A minibinder against an actinomycete NUDIX domain

A tryptophan on one strand is the landmark of this site on a NUDIX domain-containing protein from Actinomycetes. Around it lie aliphatic side chains, arginines and glutamates, which face a 64-residue minibinder. All structures here are computed rather than measured, so every effect on binding is a prediction.

Target sequence: MSELTLPISVKGVVINDGRVLLLRNHRNEWELPGGRLELGETPAECLAREIVEETLWRVSVHDIISSWIHHIPQVDKHVFIVRTAAFRTVTPFR

Starting binder: EAVELEITYGKGGRPKLIIRADNPKELYEALKIILKDQPEEKDEKVLNELIKEIVDVWERDRKQ

Structure prediction before any mutation:
Amino acid sequence: MSELTLPISVKGVVINDGRVLLLRNHRNEWELPGGRLELGETPAECLAREIVEETLWRVSVHDIISSWIHHIPQVDKHVFIVRTAAFRTVTPFR
Amino acid sequence: EAVELEITYGKGGRPKLIIRADNPKELYEALKIILKDQPEEKDEKVLNELIKEIVDVWERDRKQ
């Protein structure tokens, strides 16, 4: 008997004052912001943490938009992806 | 009034692209160009669905 285990990544459609945020990844591609879910946090907490780390913005995280499993063929690994919406809740500091 | 793109680089964090558009059609077209190289979203139908989701979220923010 075996258990299914796979990492979870949370991605966000982040809106700041009518603007959409994308981040540059290590492959020089634009992608939605997000990161790996850590033990003890919800997907909302995960996205909020990642956004503060990248931008210093605080966000209100809303409902899950979609989810899927992404296959990484190079290492034959699968990641569970959660996409959600988030909106900046404080004025920009710049 | 066209799409405005701002790329920022700073200490800490990854480079950021902030996209502003005057209407949903302009935003959709800009995102289609910007996101065309996404490895997970190379299927055009899947990419278009992603972009529609982004535009939908963006439109809800504008409606208040």

The binder's second strand pairs with the target's backbone at Val20, Leu22 and Arg24. Its first helix reaches target Trp30, and its second covers target Val13, Ile15 and Phe87. Each candidate changes the best design so far and is compared with it.

When Arg14Pro, Pro15Gly and Gln38Ser are modeled together, the complex with the target is destabilized. Binder Arg14 packs on target Leu23 and forms salt bridges with Glu31 and Glu54, whereas proline only grazes the surface. Gly15 keeps the backbone hydrogen bond to target Arg24 but loses the packing, and position 38 makes little contact either way. Either loss could contribute.

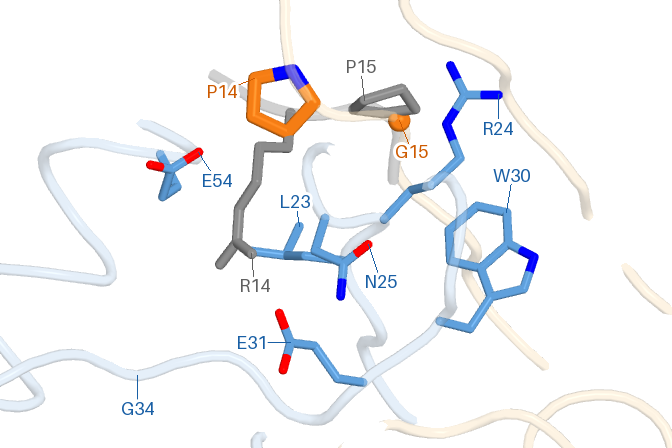
Arg14Pro and Pro15Gly near target Leu23, Arg24, Glu31 and Glu54, with old side chains gray, new ones orange and target residues blue. Only one of the repeated predictions is pictured each time, with dashes for its possible hydrogen bonds; the text follows the consensus of the predictions, so the two can differ.

After Arg14Gln alone, the binder is predicted to bind far more loosely. Glutamine cannot form arginine's salt bridges with target Glu31 and Glu54, which may be the cause. The variant cannot be placed reliably on the target, however, so its contacts are unknown.

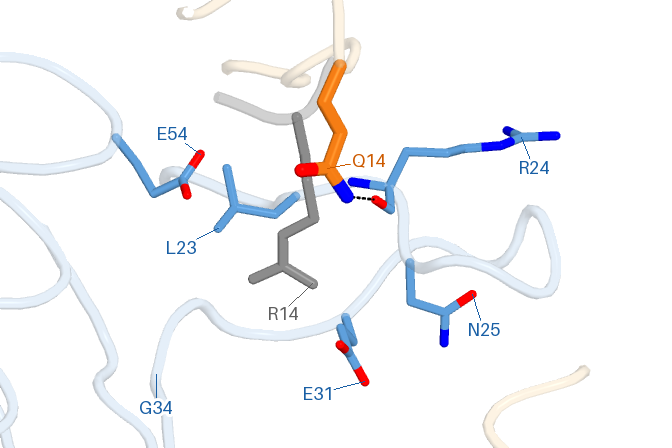
Arg14Gln with target Leu23, Glu31 and Glu54.

The Lys16Met variant is expected to bind the target far more tightly than the starting design. Lysine on the binder's second strand lies against target Leu21, Leu23 and Thr55 and hydrogen-bonds to the Glu54 backbone. Methionine gives up that bond, keeps the packing and adds Trp57. A flexible, uncharged chain probably suits this greasy patch better than a charged one. Nearby, binder Lys11 replaces Arg14 in bonding to the target's Glu54 backbone, and Pro15 reaches target Trp30. Met16 is carried forward.

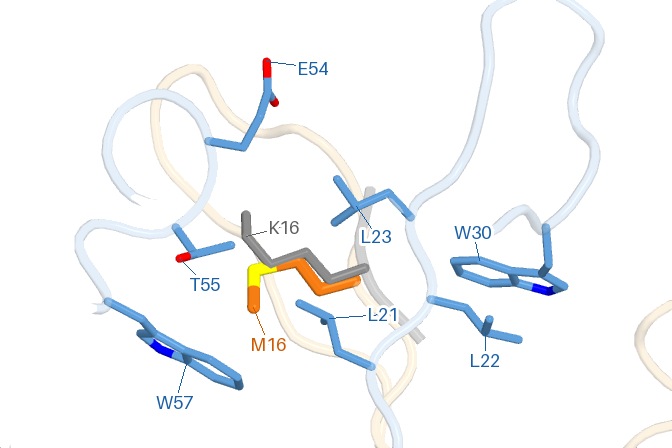
Lys16Met with target Leu21, Leu23, Thr55 and Trp57.

When Lys11Gln, Leu17Phe and Leu50Met are modeled, the complex is strongly destabilized. Gln11, on the first strand, keeps its backbone bond and adds packing, while Met50, on the second helix, loses target Leu32. Phe17 touches target Leu22 and Trp30 as leucine does, but binder Ile7 and Pro15 lose Trp30. The larger ring may disturb that cluster, though its effect is not isolated.

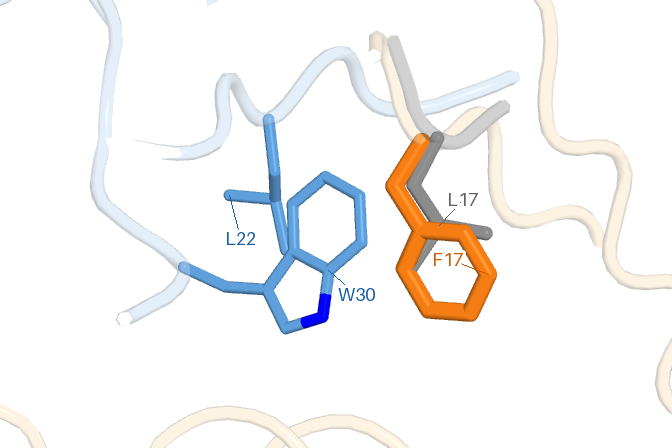
Leu17Phe with target Leu22 and Trp30.

After Arg14Tyr, Ile18Thr and Ile19Met, the binder is predicted to bind more loosely. Tyr14 loses the salt bridge to target Glu54, Thr18 trades target Trp57 for Leu21, and Met19 keeps its backbone bond to target Val20 but no longer packs on Leu22. Thinner hydrophobic packing along the strand is one plausible cause.

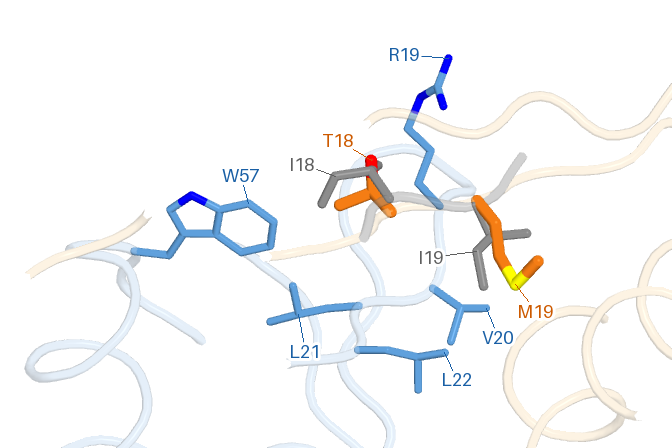
Ile18Thr and Ile19Met with target Val20, Leu21, Leu22 and Trp57.

The variant with Arg14Ile, Leu17Arg and Arg20Lys is expected to bind far less tightly than the best design so far. Ile14 forms no salt bridge and makes only glancing contact. Arg17 brings a charge beside target Trp30 and loses Leu22, while binder Ile7 and Pro15 lose the tryptophan. Lys20, like arginine, leaves a positive charge next to target Arg19, so the other two changes are likelier causes.

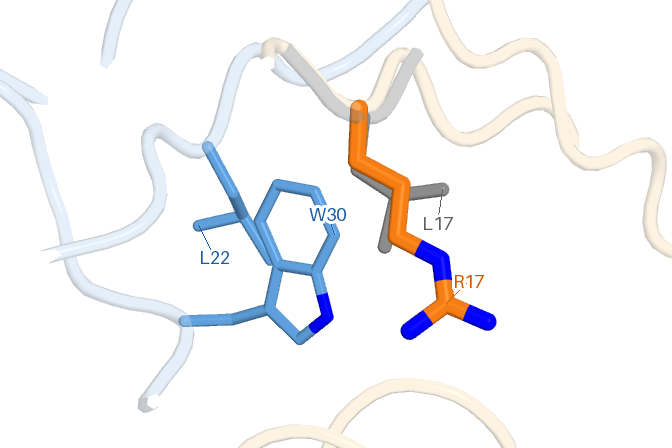
Leu17Arg with target Leu22 and Trp30.

When Leu17Asp is modeled alone, the complex is strongly destabilized. The backbone bond to target Leu22 survives, but the packing on it goes, as do the contacts of binder Ile7 and Pro15 with target Trp30. A short, charged side chain is probably a poor substitute for leucine between two hydrophobic residues.

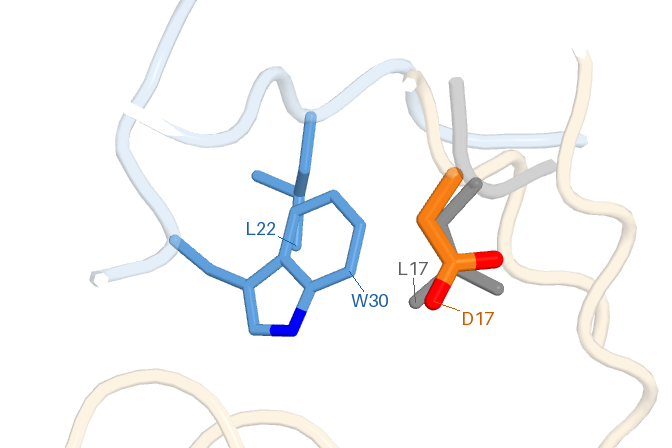
Leu17Asp with target Leu22 and Trp30.

After Lys11Arg, the binder is predicted to bind as before. Arginine adds packing on target Glu53 and keeps the bond to Glu54. That bond joins two backbones, which may be why the swap matters little. Lysine stays.

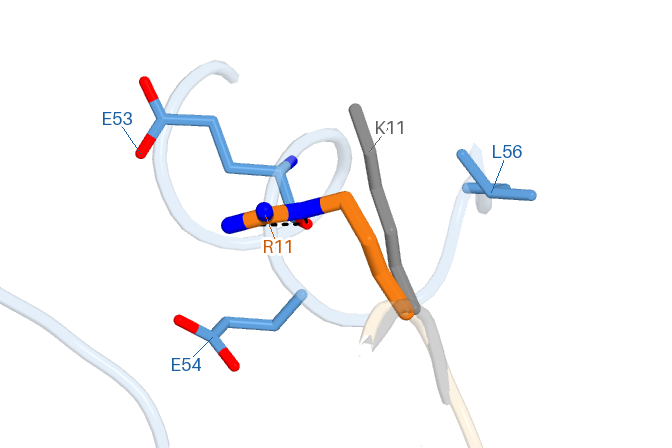
Lys11Arg with target Glu53, Glu54 and Leu56.

The Leu17Ile variant is expected to bind less tightly than the best design so far. Isoleucine still touches target Leu22 and Trp30, but binder Ile7 loses the tryptophan. Since the two side chains match in size and greasiness, shape seems to count: isoleucine branches closer to the backbone.

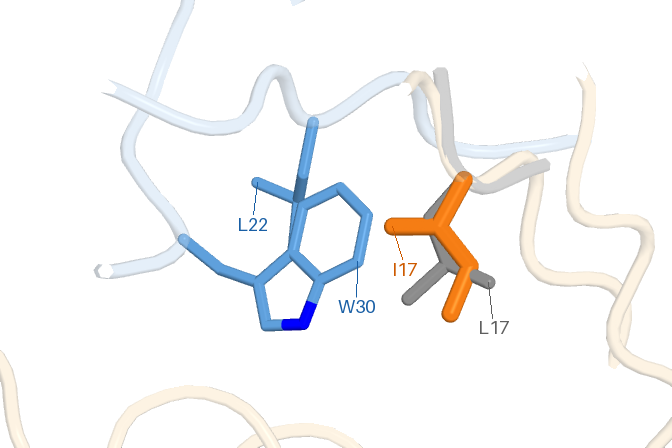
Leu17Ile with target Leu22 and Trp30.

When Arg20Val, Gln38His and Asp61Tyr are modeled, the complex is strongly destabilized. Val20 removes the like charge beside target Arg19, and His38, in a loop, packs on target Glu31. On the second helix, Tyr61 keeps target Phe87 and gains His62 and Ala85, but loses Ile15 and aspartate's hydrogen bond to the Gly18 backbone. Binder Val57 loses target Phe87, and Ile7 and Pro15 lose Trp30. The bulky ring may unsettle the helix, but it is not tested alone.

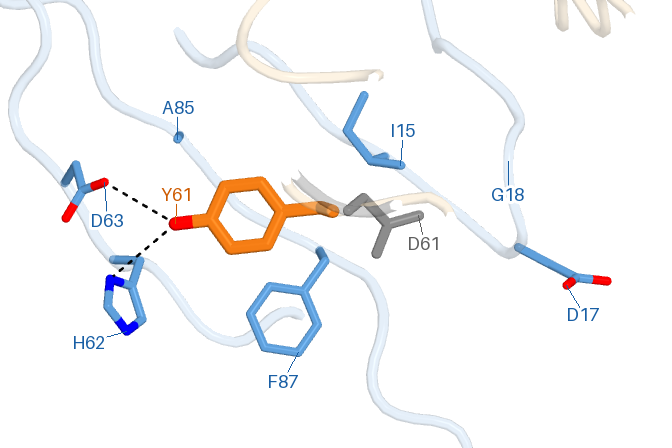
Asp61Tyr with target Ile15, Gly18, His62, Ala85 and Phe87.

After Lys11Arg, Ile18Val and Ile19Glu, the binder is predicted to bind far more loosely. Val18 no longer reaches target Trp57, and Glu19 puts a charge where isoleucine packs on target Leu22. New salt bridges to target Arg19 and Arg83 do not make up the difference. Lys11Arg is neutral alone, so suspicion falls on the two lost isoleucines.

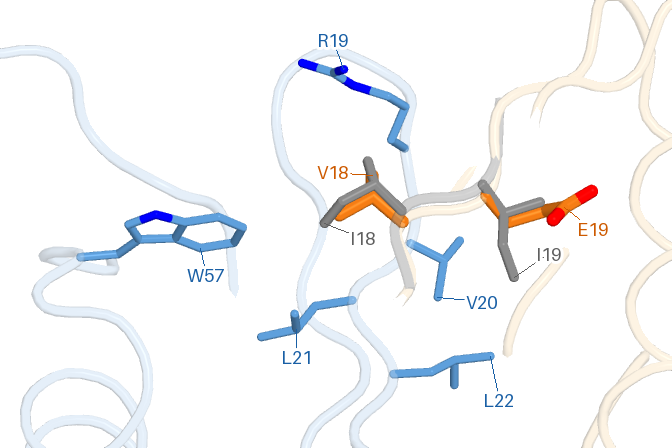
Ile18Val and Ile19Glu with target Arg19, Leu22 and Trp57.

The Arg20Glu variant is expected to bind about as well as the best design so far. Glutamate removes the like-charge pairing with target Arg19 and still packs on it, but forms no salt bridge. Charge at this end of the strand seems to matter little, and arginine stays.

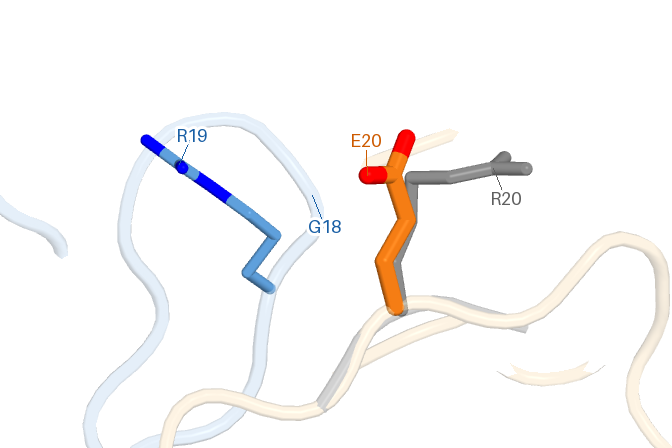
Arg20Glu with target Gly18 and Arg19.

When Leu17Val is modeled, the complex is destabilized. Valine still touches target Leu22 and Trp30, but binder Ile7 and Pro15 lose the tryptophan, and Arg14 loses its salt bridge to target Glu54. As with isoleucine, branching next to the backbone appears to fit less well than leucine's shape.

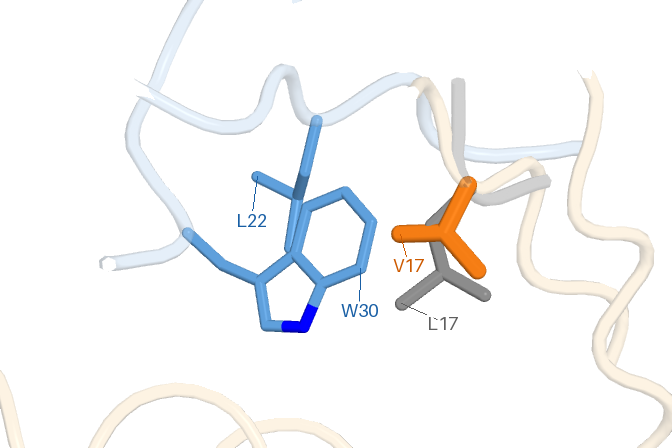
Leu17Val with target Leu22 and Trp30.

After Leu50Ala, the binder is predicted to bind as before. Leucine packs on target Leu32 and Arg83, whereas alanine only brushes Arg83. These contacts evidently add little, though leucine is kept.

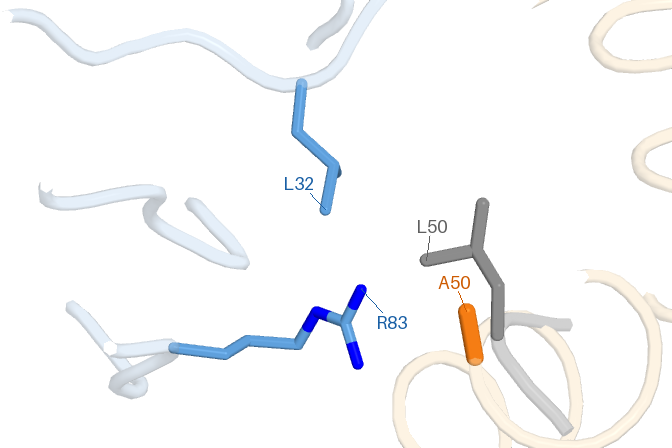
Leu50Ala with target Leu32 and Arg83.

The variant with Arg14Tyr, Pro15Glu and Arg60Leu is expected to bind about as well as the best design so far. Tyr14 packs on target Glu54 without a salt bridge, and Leu60 loses one with target Asp63. Glu15 keeps proline's contacts and adds a salt bridge with target Arg24. Gains and losses may cancel, but Arg14 is not indispensable in this combination. None of the changes is kept.

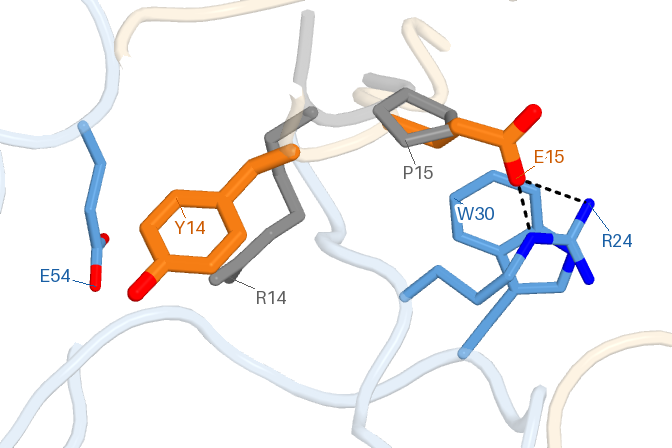
Pro15Glu and Arg14Tyr with target Arg24, Trp30 and Glu54.

When Glu40Gly, Glu53Asp and Arg60His are modeled, the complex is stabilized. On the binder's second helix, Asp53 keeps the packing on target Ile65 and the salt bridge with Arg83, and now packs on Arg83 too, while losing the hydrogen bond to Ser66. His60 gives up the salt bridge with target Asp63. In the loop, Gly40 makes as little contact as glutamate, but binder Gln38 gains target Glu29. The contacts do not clearly explain the gain or single out one change. All three are carried forward.

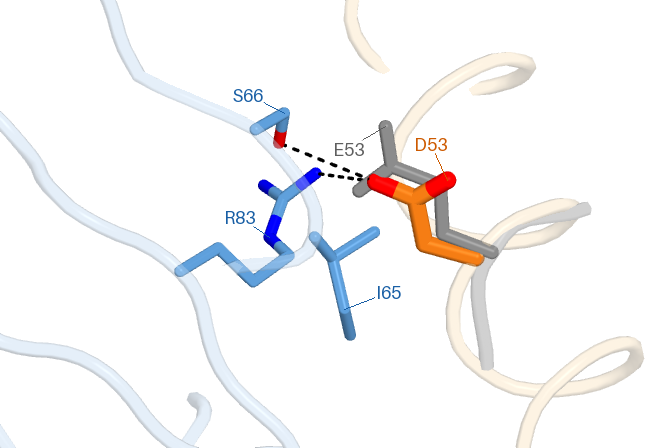
Glu53Asp with target Ile65, Ser66 and Arg83.

After Pro15Glu alone, the binder is predicted to bind as before. Glutamate keeps the backbone bond to target Arg24 and the packing on Trp30. It gains a salt bridge with Arg24 while binder Arg14 loses its own with target Glu54, possibly an even trade. Proline stays.

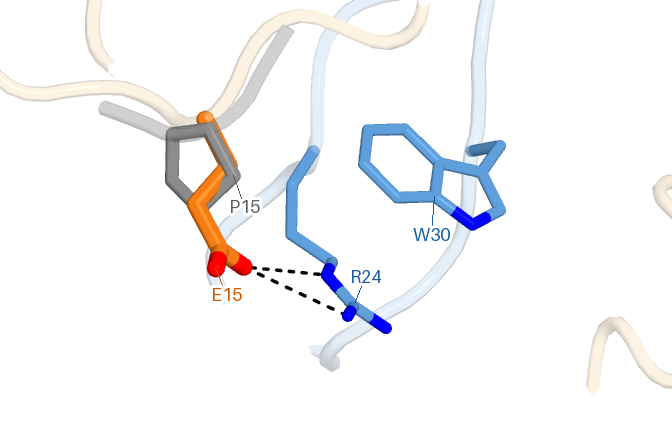
Pro15Glu with target Arg24 and Trp30.

The best design overall carries Lys16Met, Glu40Gly, Glu53Asp and Arg60His. Its interface is modeled with confidence, and it is predicted to bind far more tightly than the starting design.

Final binder: EAVELEITYGKGGRPMLIIRADNPKELYEALKIILKDQPGEKDEKVLNELIKDIVDVWEHDRKQ

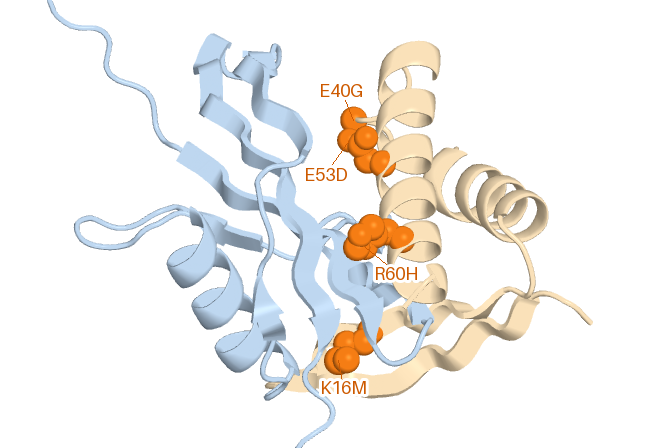
The final complex, with the target pale blue, the binder pale orange and the side chains that differ from the start as orange spheres.

The predictions favor a binder strand that pairs with the target's backbone and covers its hydrophobic side chains. Binder position 16 does best with methionine against target Leu21, Leu23 and Trp57. Position 17 wants leucine between target Leu22 and Trp30, where isoleucine and valine fall short and aspartate does far worse. Isoleucines at binder 18 and 19 are worth keeping, though they are changed only in combinations. Arginine is the safest choice at 14, facing target Glu31 and Glu54.

On the binder's second helix, the best model keeps Ile54, Val57 and Trp58, all untested, over the target's Val13, Ile15 and Val20 patch, with an acid at 53 facing target Arg83. Binder positions 11, 15, 20 and 50 tolerate the single changes tried. The predictions argue against placing charge in the hydrophobic middle of the strand, and against trading its packing for salt bridges at the edges.